The target is the ribosomal protein S18 acetylase RimI from Rubritalea.

Target sequence: MHSFSNITIRPARASDLEWLDPFYESQMRPYVELTHEWDTAKFREYFAPEASSIIQEGGEDIGLLVVVEREDGFYIRDILLKPEWQGRGIGSHLLRQVLDRADRKGRQVRLRVLKGNPAIRLYHRLGFTEEEELENCYQLARLLRGV

Starting binder sequence: MEVEIVEISEEEFEEIKRKVREKVRELRERGELSASTLIPVEVNGKTYSFYPSDFMPGGDFLNVIKRKNGRVRLRFIVRR

All structures and binding outcomes here are computed predictions, not measurements.

Problem: The starting minibinder is the first parent, the design a variant must beat. How does it fare with the replacements R67F+R75E, on neighboring strands in its sequence?

Solution: Computed binding goes down sharply, and the parent stays. Binder R67 forms a salt bridge with target E135, while binder R75 pairs with target E132 despite lying near the like-charged R112. The variant cannot be placed reliably on the target. Removing positive charges beside acidic residues is a plausible cause.

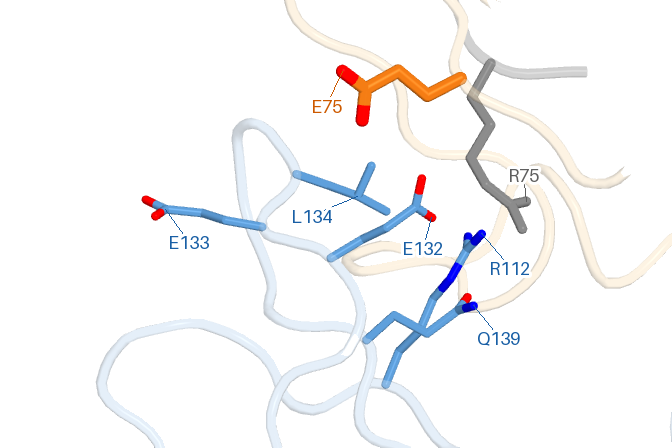
R75E is laid onto the parent's pose near target R112 and E132, with the old side chain gray, the new one orange and target residues blue. Dashes in these pictures mark polar contacts in a single prediction; the text goes by what most predictions agree on, which may be fewer bonds.

Problem: What does L62I+N63D do in a binder loop?

Solution: The pair is disfavored by the calculation and dropped. Binder D63 turns the hydrogen bond from N63 to target R112 into a salt bridge, but I62 loses the backbone hydrogen bond that L62 makes to that arginine. An attractive new charge pair does not guarantee a better design.

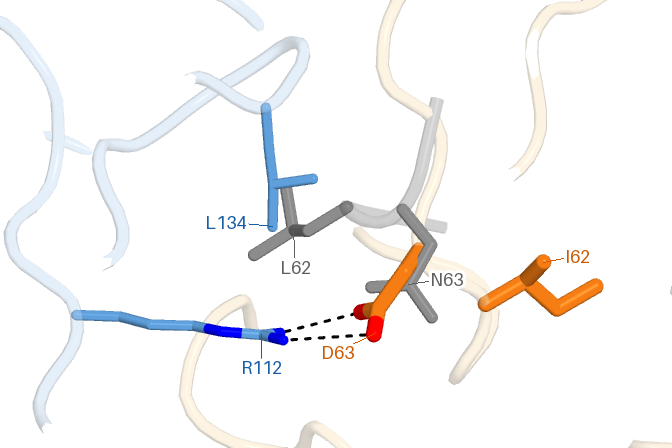
L62I+N63D is shown near target R112 and L134, with the old binder laid onto the new pose.

Problem: How do the binder loop replacements Y51Q+D60H fare?

Solution: They bring a large predicted loss. In the parent, binder Y51 rests against target R70 and binder D60 against target H36. The variant has no dependable pose, so neither replacement can be singled out, and neither is kept.

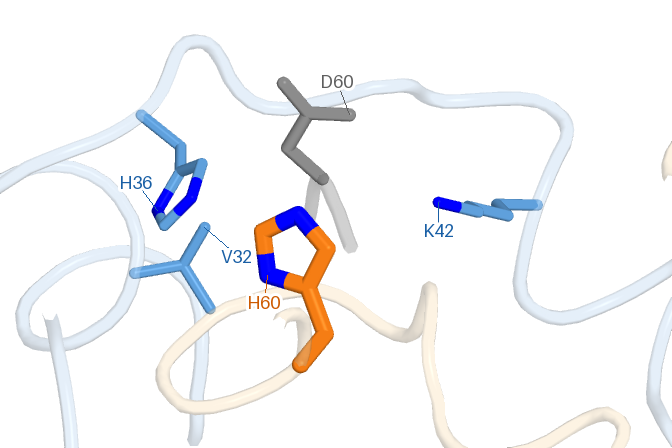
D60H is laid onto the parent's pose near target V32, H36 and K42.

Problem: What happens with S53P alone, in a binder loop?

Solution: It is predicted to be severely damaging and is discarded. Binder S53 hydrogen-bonds to target R70 and sits against target Y75 and R77. With proline, the model finds no convincing complex. Proline lacks the hydroxyl and restricts the backbone, and either difference could matter.

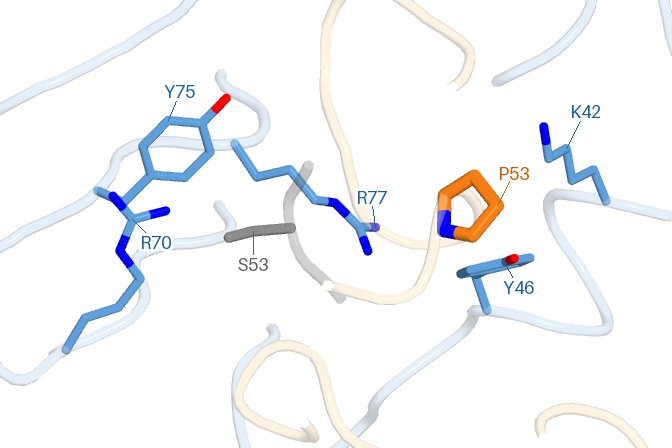
S53P is laid onto the parent's pose near target R70, Y75 and R77.

Problem: What comes of R21Y+M56F, in the binder's first helix and a loop?

Solution: Computed binding goes up, and this variant becomes the parent. Binder M56 touches target L114, whereas F56 nestles among target Y24, K42, F43, Y46 and R77. Aromatic rings and the long stems of lysine and arginine make suitable surroundings for a phenyl ring. Binder P52 also gains contact with target Y46.

Meanwhile, binder Y21 only grazes target K42 and Y46, giving up the salt bridges from R21 to target D39 and E45. Binder R25 loses its bridge to target E45, and binder G58 its backbone bond to target D39. The new packing may outweigh these losses, though the gain belongs to the pair.

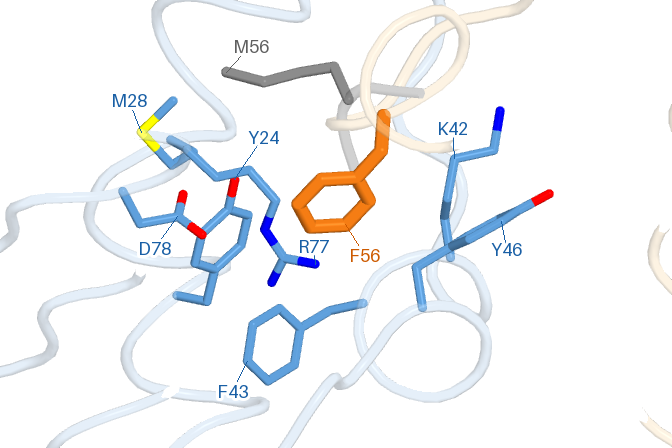
M56F is shown among target Y24, K42, F43, Y46 and R77.

Problem: How does F55Y, next door in the binder loop, compare?

Solution: It is inferior by the score, so F55 stays. Either ring lies against target Y46, but in the variant binder F56 loses touch with target F43 and R77. The added hydroxyl seems to disturb how the neighboring ring is seated.

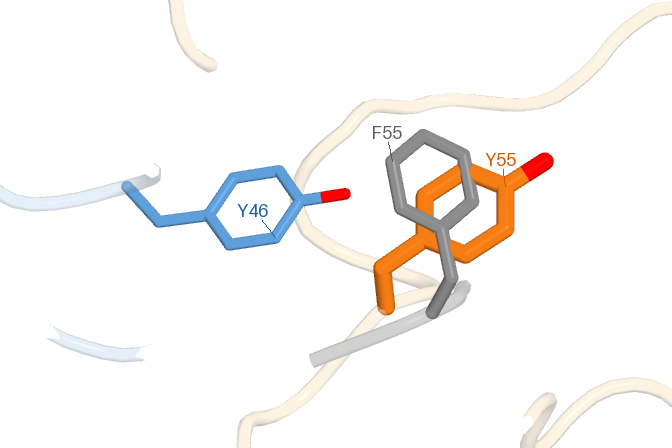
F55Y is shown beside target Y46.

Problem: What is the effect of R67Y on the binder's fourth strand?

Solution: The calculation strongly disfavors it, and the parent stands. Binder R67 both lies along target E135 and pairs with its charge, while the tyrosine variant yields no trustworthy pose. This lone replacement suggests that a large, neutral side chain cannot stand in for the arginine.

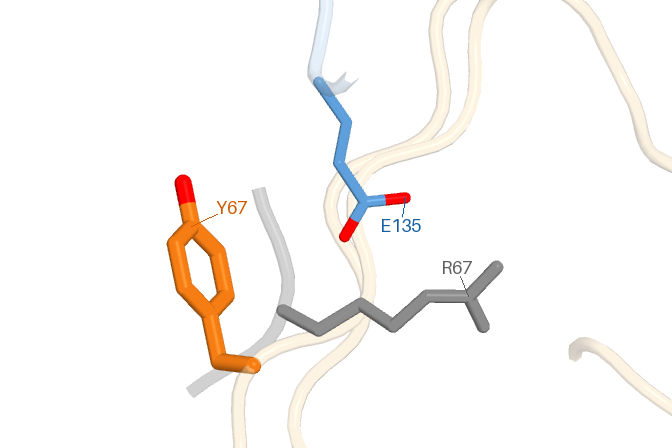
R67Y is laid onto the parent's pose beside target E135.

Problem: How does the binder respond to the loop replacements S36M+G59E?

Solution: Computed binding falls steeply, and both are dropped. Binder M36 reaches target R70, which S36 only brushes. Binder E59 touches target V32 and H36 but loses the backbone hydrogen bond from G59 to target K42.

Binder Y21 and S53 gain contacts, yet binder F56 slips from target Y24 and K42, and binder P52 from target Y46. A side chain in place of glycine may shift the whole loop.

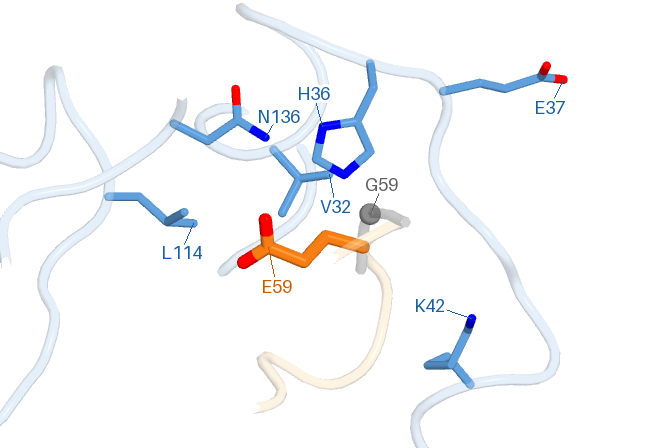
G59E is shown near target V32, H36 and K42.

Problem: What follows from N63A+R67M, in a binder loop and the strand after it?

Solution: The pair is predicted to be highly damaging and is not kept. It removes the groups through which binder N63 hydrogen-bonds to target R112 and binder R67 bridges to target E135, and no reliable pose emerges. Methionine is long and flexible like arginine but uncharged, although the loss here could come from either position.

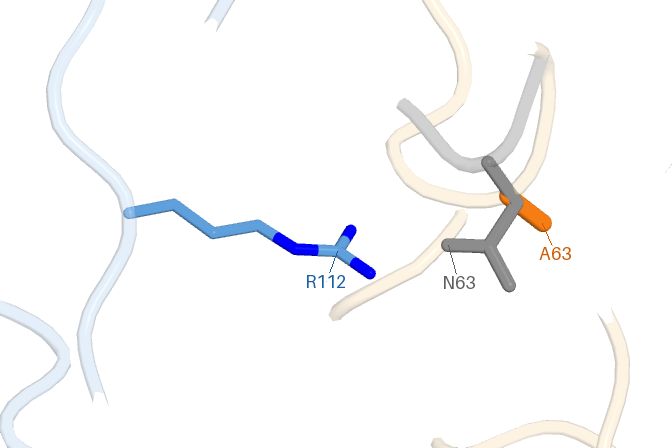
N63A is laid onto the parent's pose beside target R112.

Problem: What does S53R do at this binder loop position?

Solution: It gives a large predicted loss, so serine remains. Binder S53 bonds to target R70 and lies against target Y75, whereas the arginine variant cannot be docked with confidence. Crowding and repulsion from target R70 and R77 are plausible. Together with the proline round, this points to a site suited to a small, polar residue.

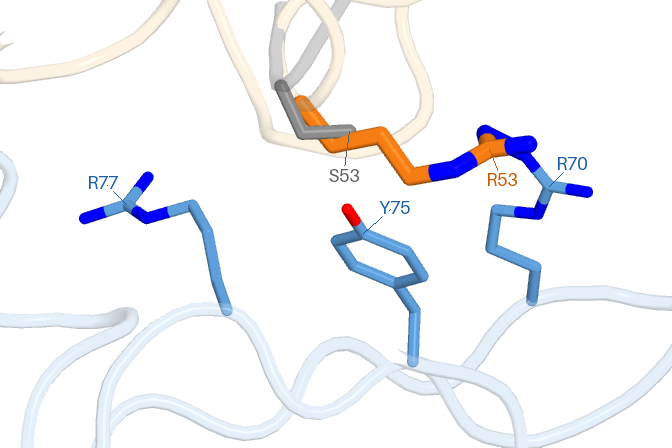
S53R is shown near target R70, Y75 and R77.

Problem: How does Y51L fare in the binder loop?

Solution: It is far inferior by the score and is set aside. Binder L51 still touches target R70, as Y51 does, but binder M1 parts from target E71 and binder F56 from target Y24 and K42. Tyrosine's flat, polar-tipped ring may help position the binder in a way leucine cannot.

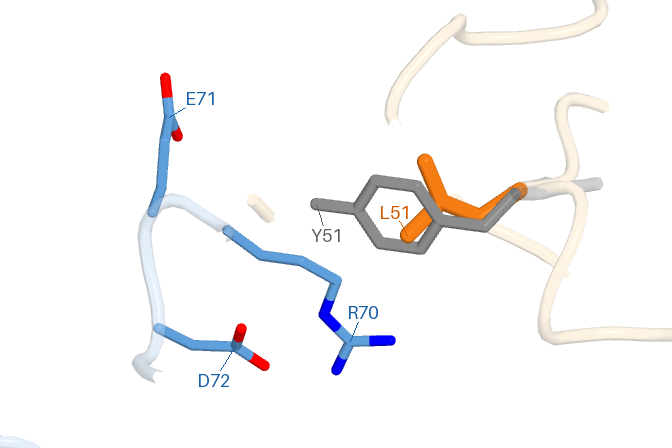
Y51L is shown near target R70, E71 and D72.

Problem: What is the result of the binder loop replacements S36R+F56W?

Solution: Computed binding drops heavily, leaving the parent in place. Binder S36 skims target V68, E69 and R70, and R36 skims only E69. Binder W56 keeps target Y46 and R77 but loses the contacts F56 has with target Y24, K42 and F43. The larger ring may fit poorly, though R36 could share the blame.

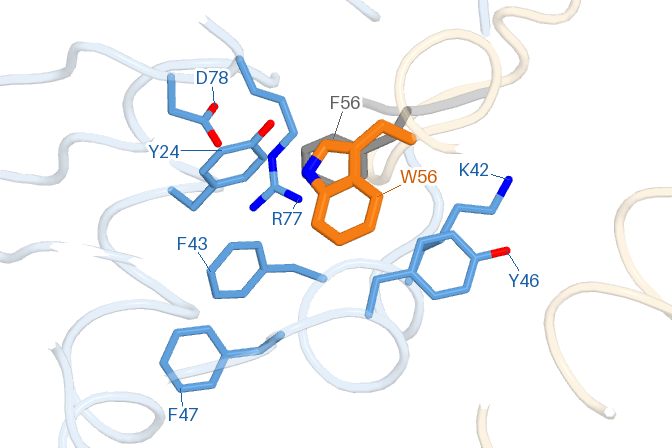
F56W is shown among target Y24, K42, F43, Y46 and R77.

Problem: How do L62I+I65V, in a binder loop and the fourth strand, compare with the parent?

Solution: They are predicted to be damaging and are not carried forward. Binder position 62 touches the target only lightly with either residue. Binder V65 merely grazes target E132 through E135, without the backbone hydrogen bond from I65 to E135. These modest replacements may together loosen the pairing of the backbones.

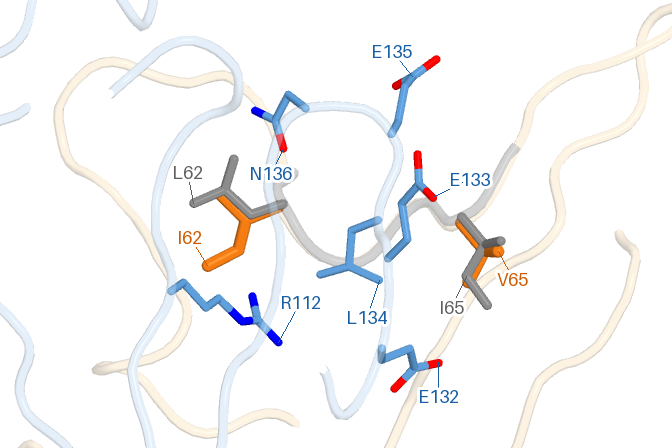
L62I+I65V is shown near target R112, L134 and E135.

Problem: What does the binder loop replacement F56T do by itself?

Solution: The outcome is a predicted loss, so F56 is retained. Binder T56 makes no lasting target contact, giving up target Y24, K42, F43, Y46 and R77, although binder P57 now meets target Y46. Threonine is probably too short to fill the space the ring occupies.

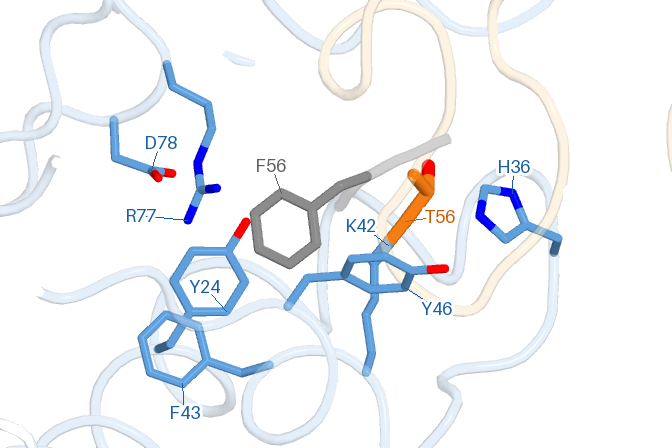
F56T is shown near target Y24, F43, Y46 and R77.

Problem: What about K46R, on the binder's third strand?

Solution: It is predicted to be advantageous, and the variant becomes the parent. Neither lysine nor arginine at this binder position holds a steady contact with the target. Elsewhere, binder S36 now settles against target R70. The effect may be indirect, and the contacts do not really explain it.

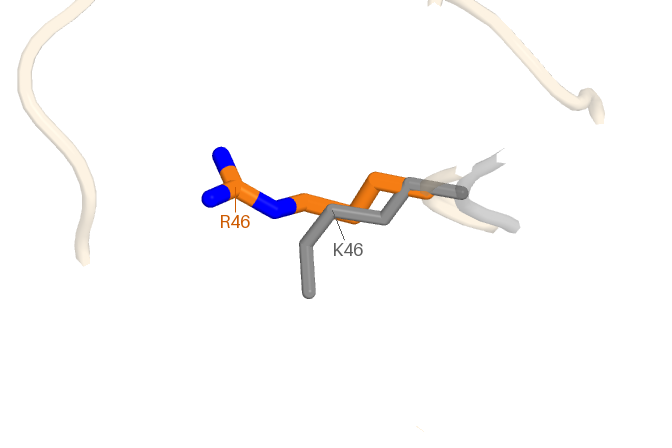
K46R is shown with no target residue close enough to draw.

Problem: How does G59E+I65V, in a binder loop and strand, fare?

Solution: It is strongly disfavored by the calculation and dropped. Binder V65 keeps the backbone bond to target E135, but binder E59 again trades its bond to target K42 for contact with target V32 and H36. Binder F55 also loses its backbone bond to target K42, binder F56 leaves target F43, and binder R75 loses a salt bridge to target E131.

New contacts from binder Y21 and D54 do not compensate. Both variants carrying G59E suffer large predicted losses, which casts suspicion on it, though it is never tested alone.

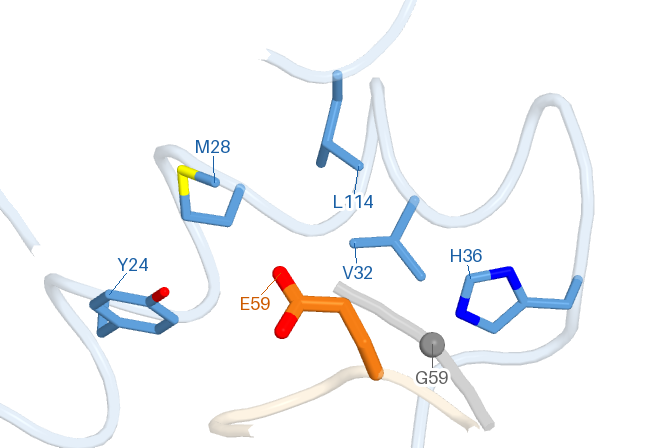
G59E is shown near target Y24, V32 and H36.

Problem: What happens to the binder's loop and strand with L62V+I65V?

Solution: Computed binding goes down, and the parent holds. Binder V62 touches target N136 but lacks the backbone bond from L62 to target R112. Binder V65 preserves the bond to target E135, while binder R75 loses target E131. Valine, like isoleucine, branches close to the backbone, which may suit position 62 less well than leucine does.

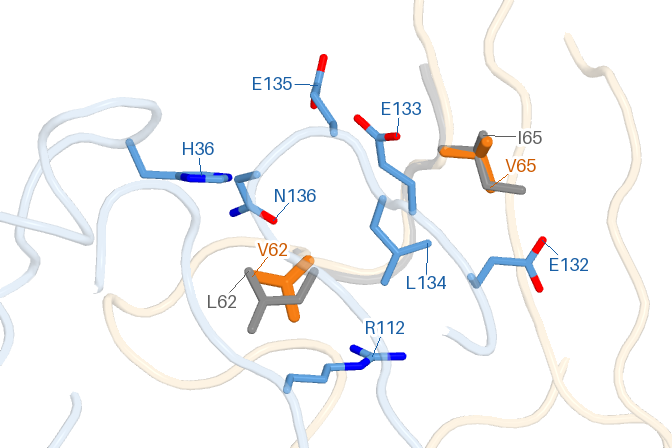
L62V+I65V is shown near target R112, E135 and N136.

Problem: What comes of R28I+V64K, in the binder's first helix and a loop?

Solution: The predicted loss is large, and neither is kept. Binder I28 cannot reproduce the hydrogen bond from R28 to the backbone of target E45. Binder K64 retains the backbone bond of V64 to target E135 and adds a salt bridge, but binder R67 stops lying against that glutamate, perhaps through competition. Binder S36 also loses target R70, and binder R75 loses target E131.

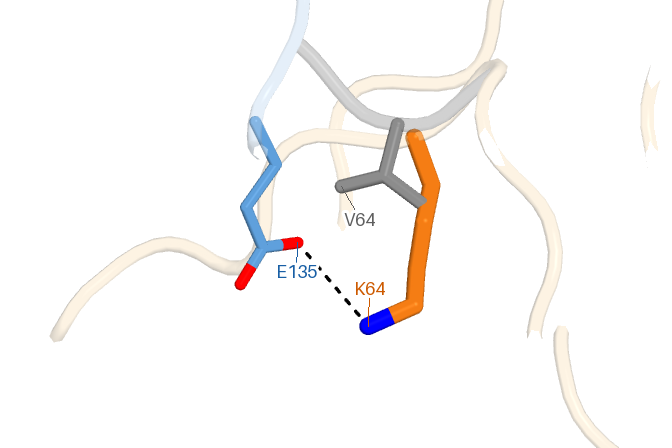
V64K is shown beside target E135.

Problem: How does F56Y fare in the binder loop?

Solution: It is inferior by the score, and phenylalanine stays. Binder Y56 keeps target Y46 and R77 but loses target Y24, K42 and F43, and the bridge from binder R75 to target E131 disappears. The extra hydroxyl probably keeps the ring from sitting as phenylalanine does.

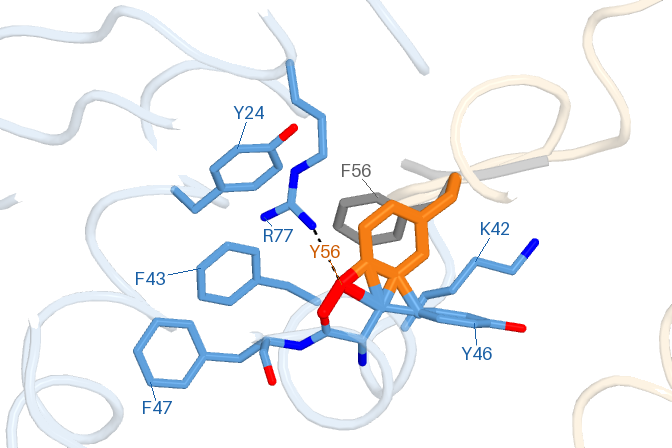
F56Y is shown among target Y24, K42, F43, Y46 and R77.

The best design overall carries R21Y+K46R+M56F. Its computed binding is far better than that of the start, and its interface is predicted with confidence.

Final binder sequence: MEVEIVEISEEEFEEIKRKVYEKVRELRERGELSASTLIPVEVNGRTYSFYPSDFFPGGDFLNVIKRKNGRVRLRFIVRR

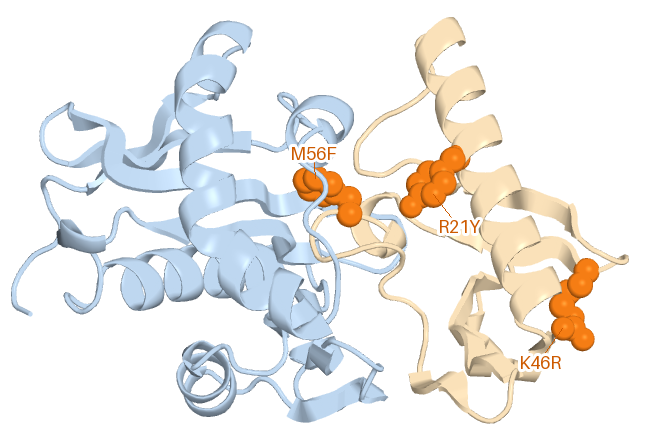
The final complex is shown with the target pale blue, the binder pale orange and the side chains that differ from the start as orange spheres.

On this target, the predictions favor phenylalanine at binder position 56, among target Y24, K42, F43, Y46 and R77, with binder F55 alongside against target Y46. They favor an aromatic Y51 and a small, polar S53 facing target R70. Near the target's acidic stretch, they favor binder R67 paired with target E135.

Support for other positions comes from combined replacements and is less certain. The favored design keeps binder R75 near target E131 and E132, binder R28 bonded to the backbone of target E45, and binder G59 bonded to target K42. Binder L62 and N63 hold target R112, while binder V64 and I65 pair with the backbone of target E135. Binder R46 is favored without steadily touching the target.

The calculations argue against adding a hydroxyl to either phenylalanine, shrinking position 56, replacing Y51 with leucine, putting proline or arginine at 53, or removing the charge at 67. More tentatively, they disfavor tryptophan at 56, glutamate at 59, and new salt bridges that come at the expense of existing hydrogen bonds.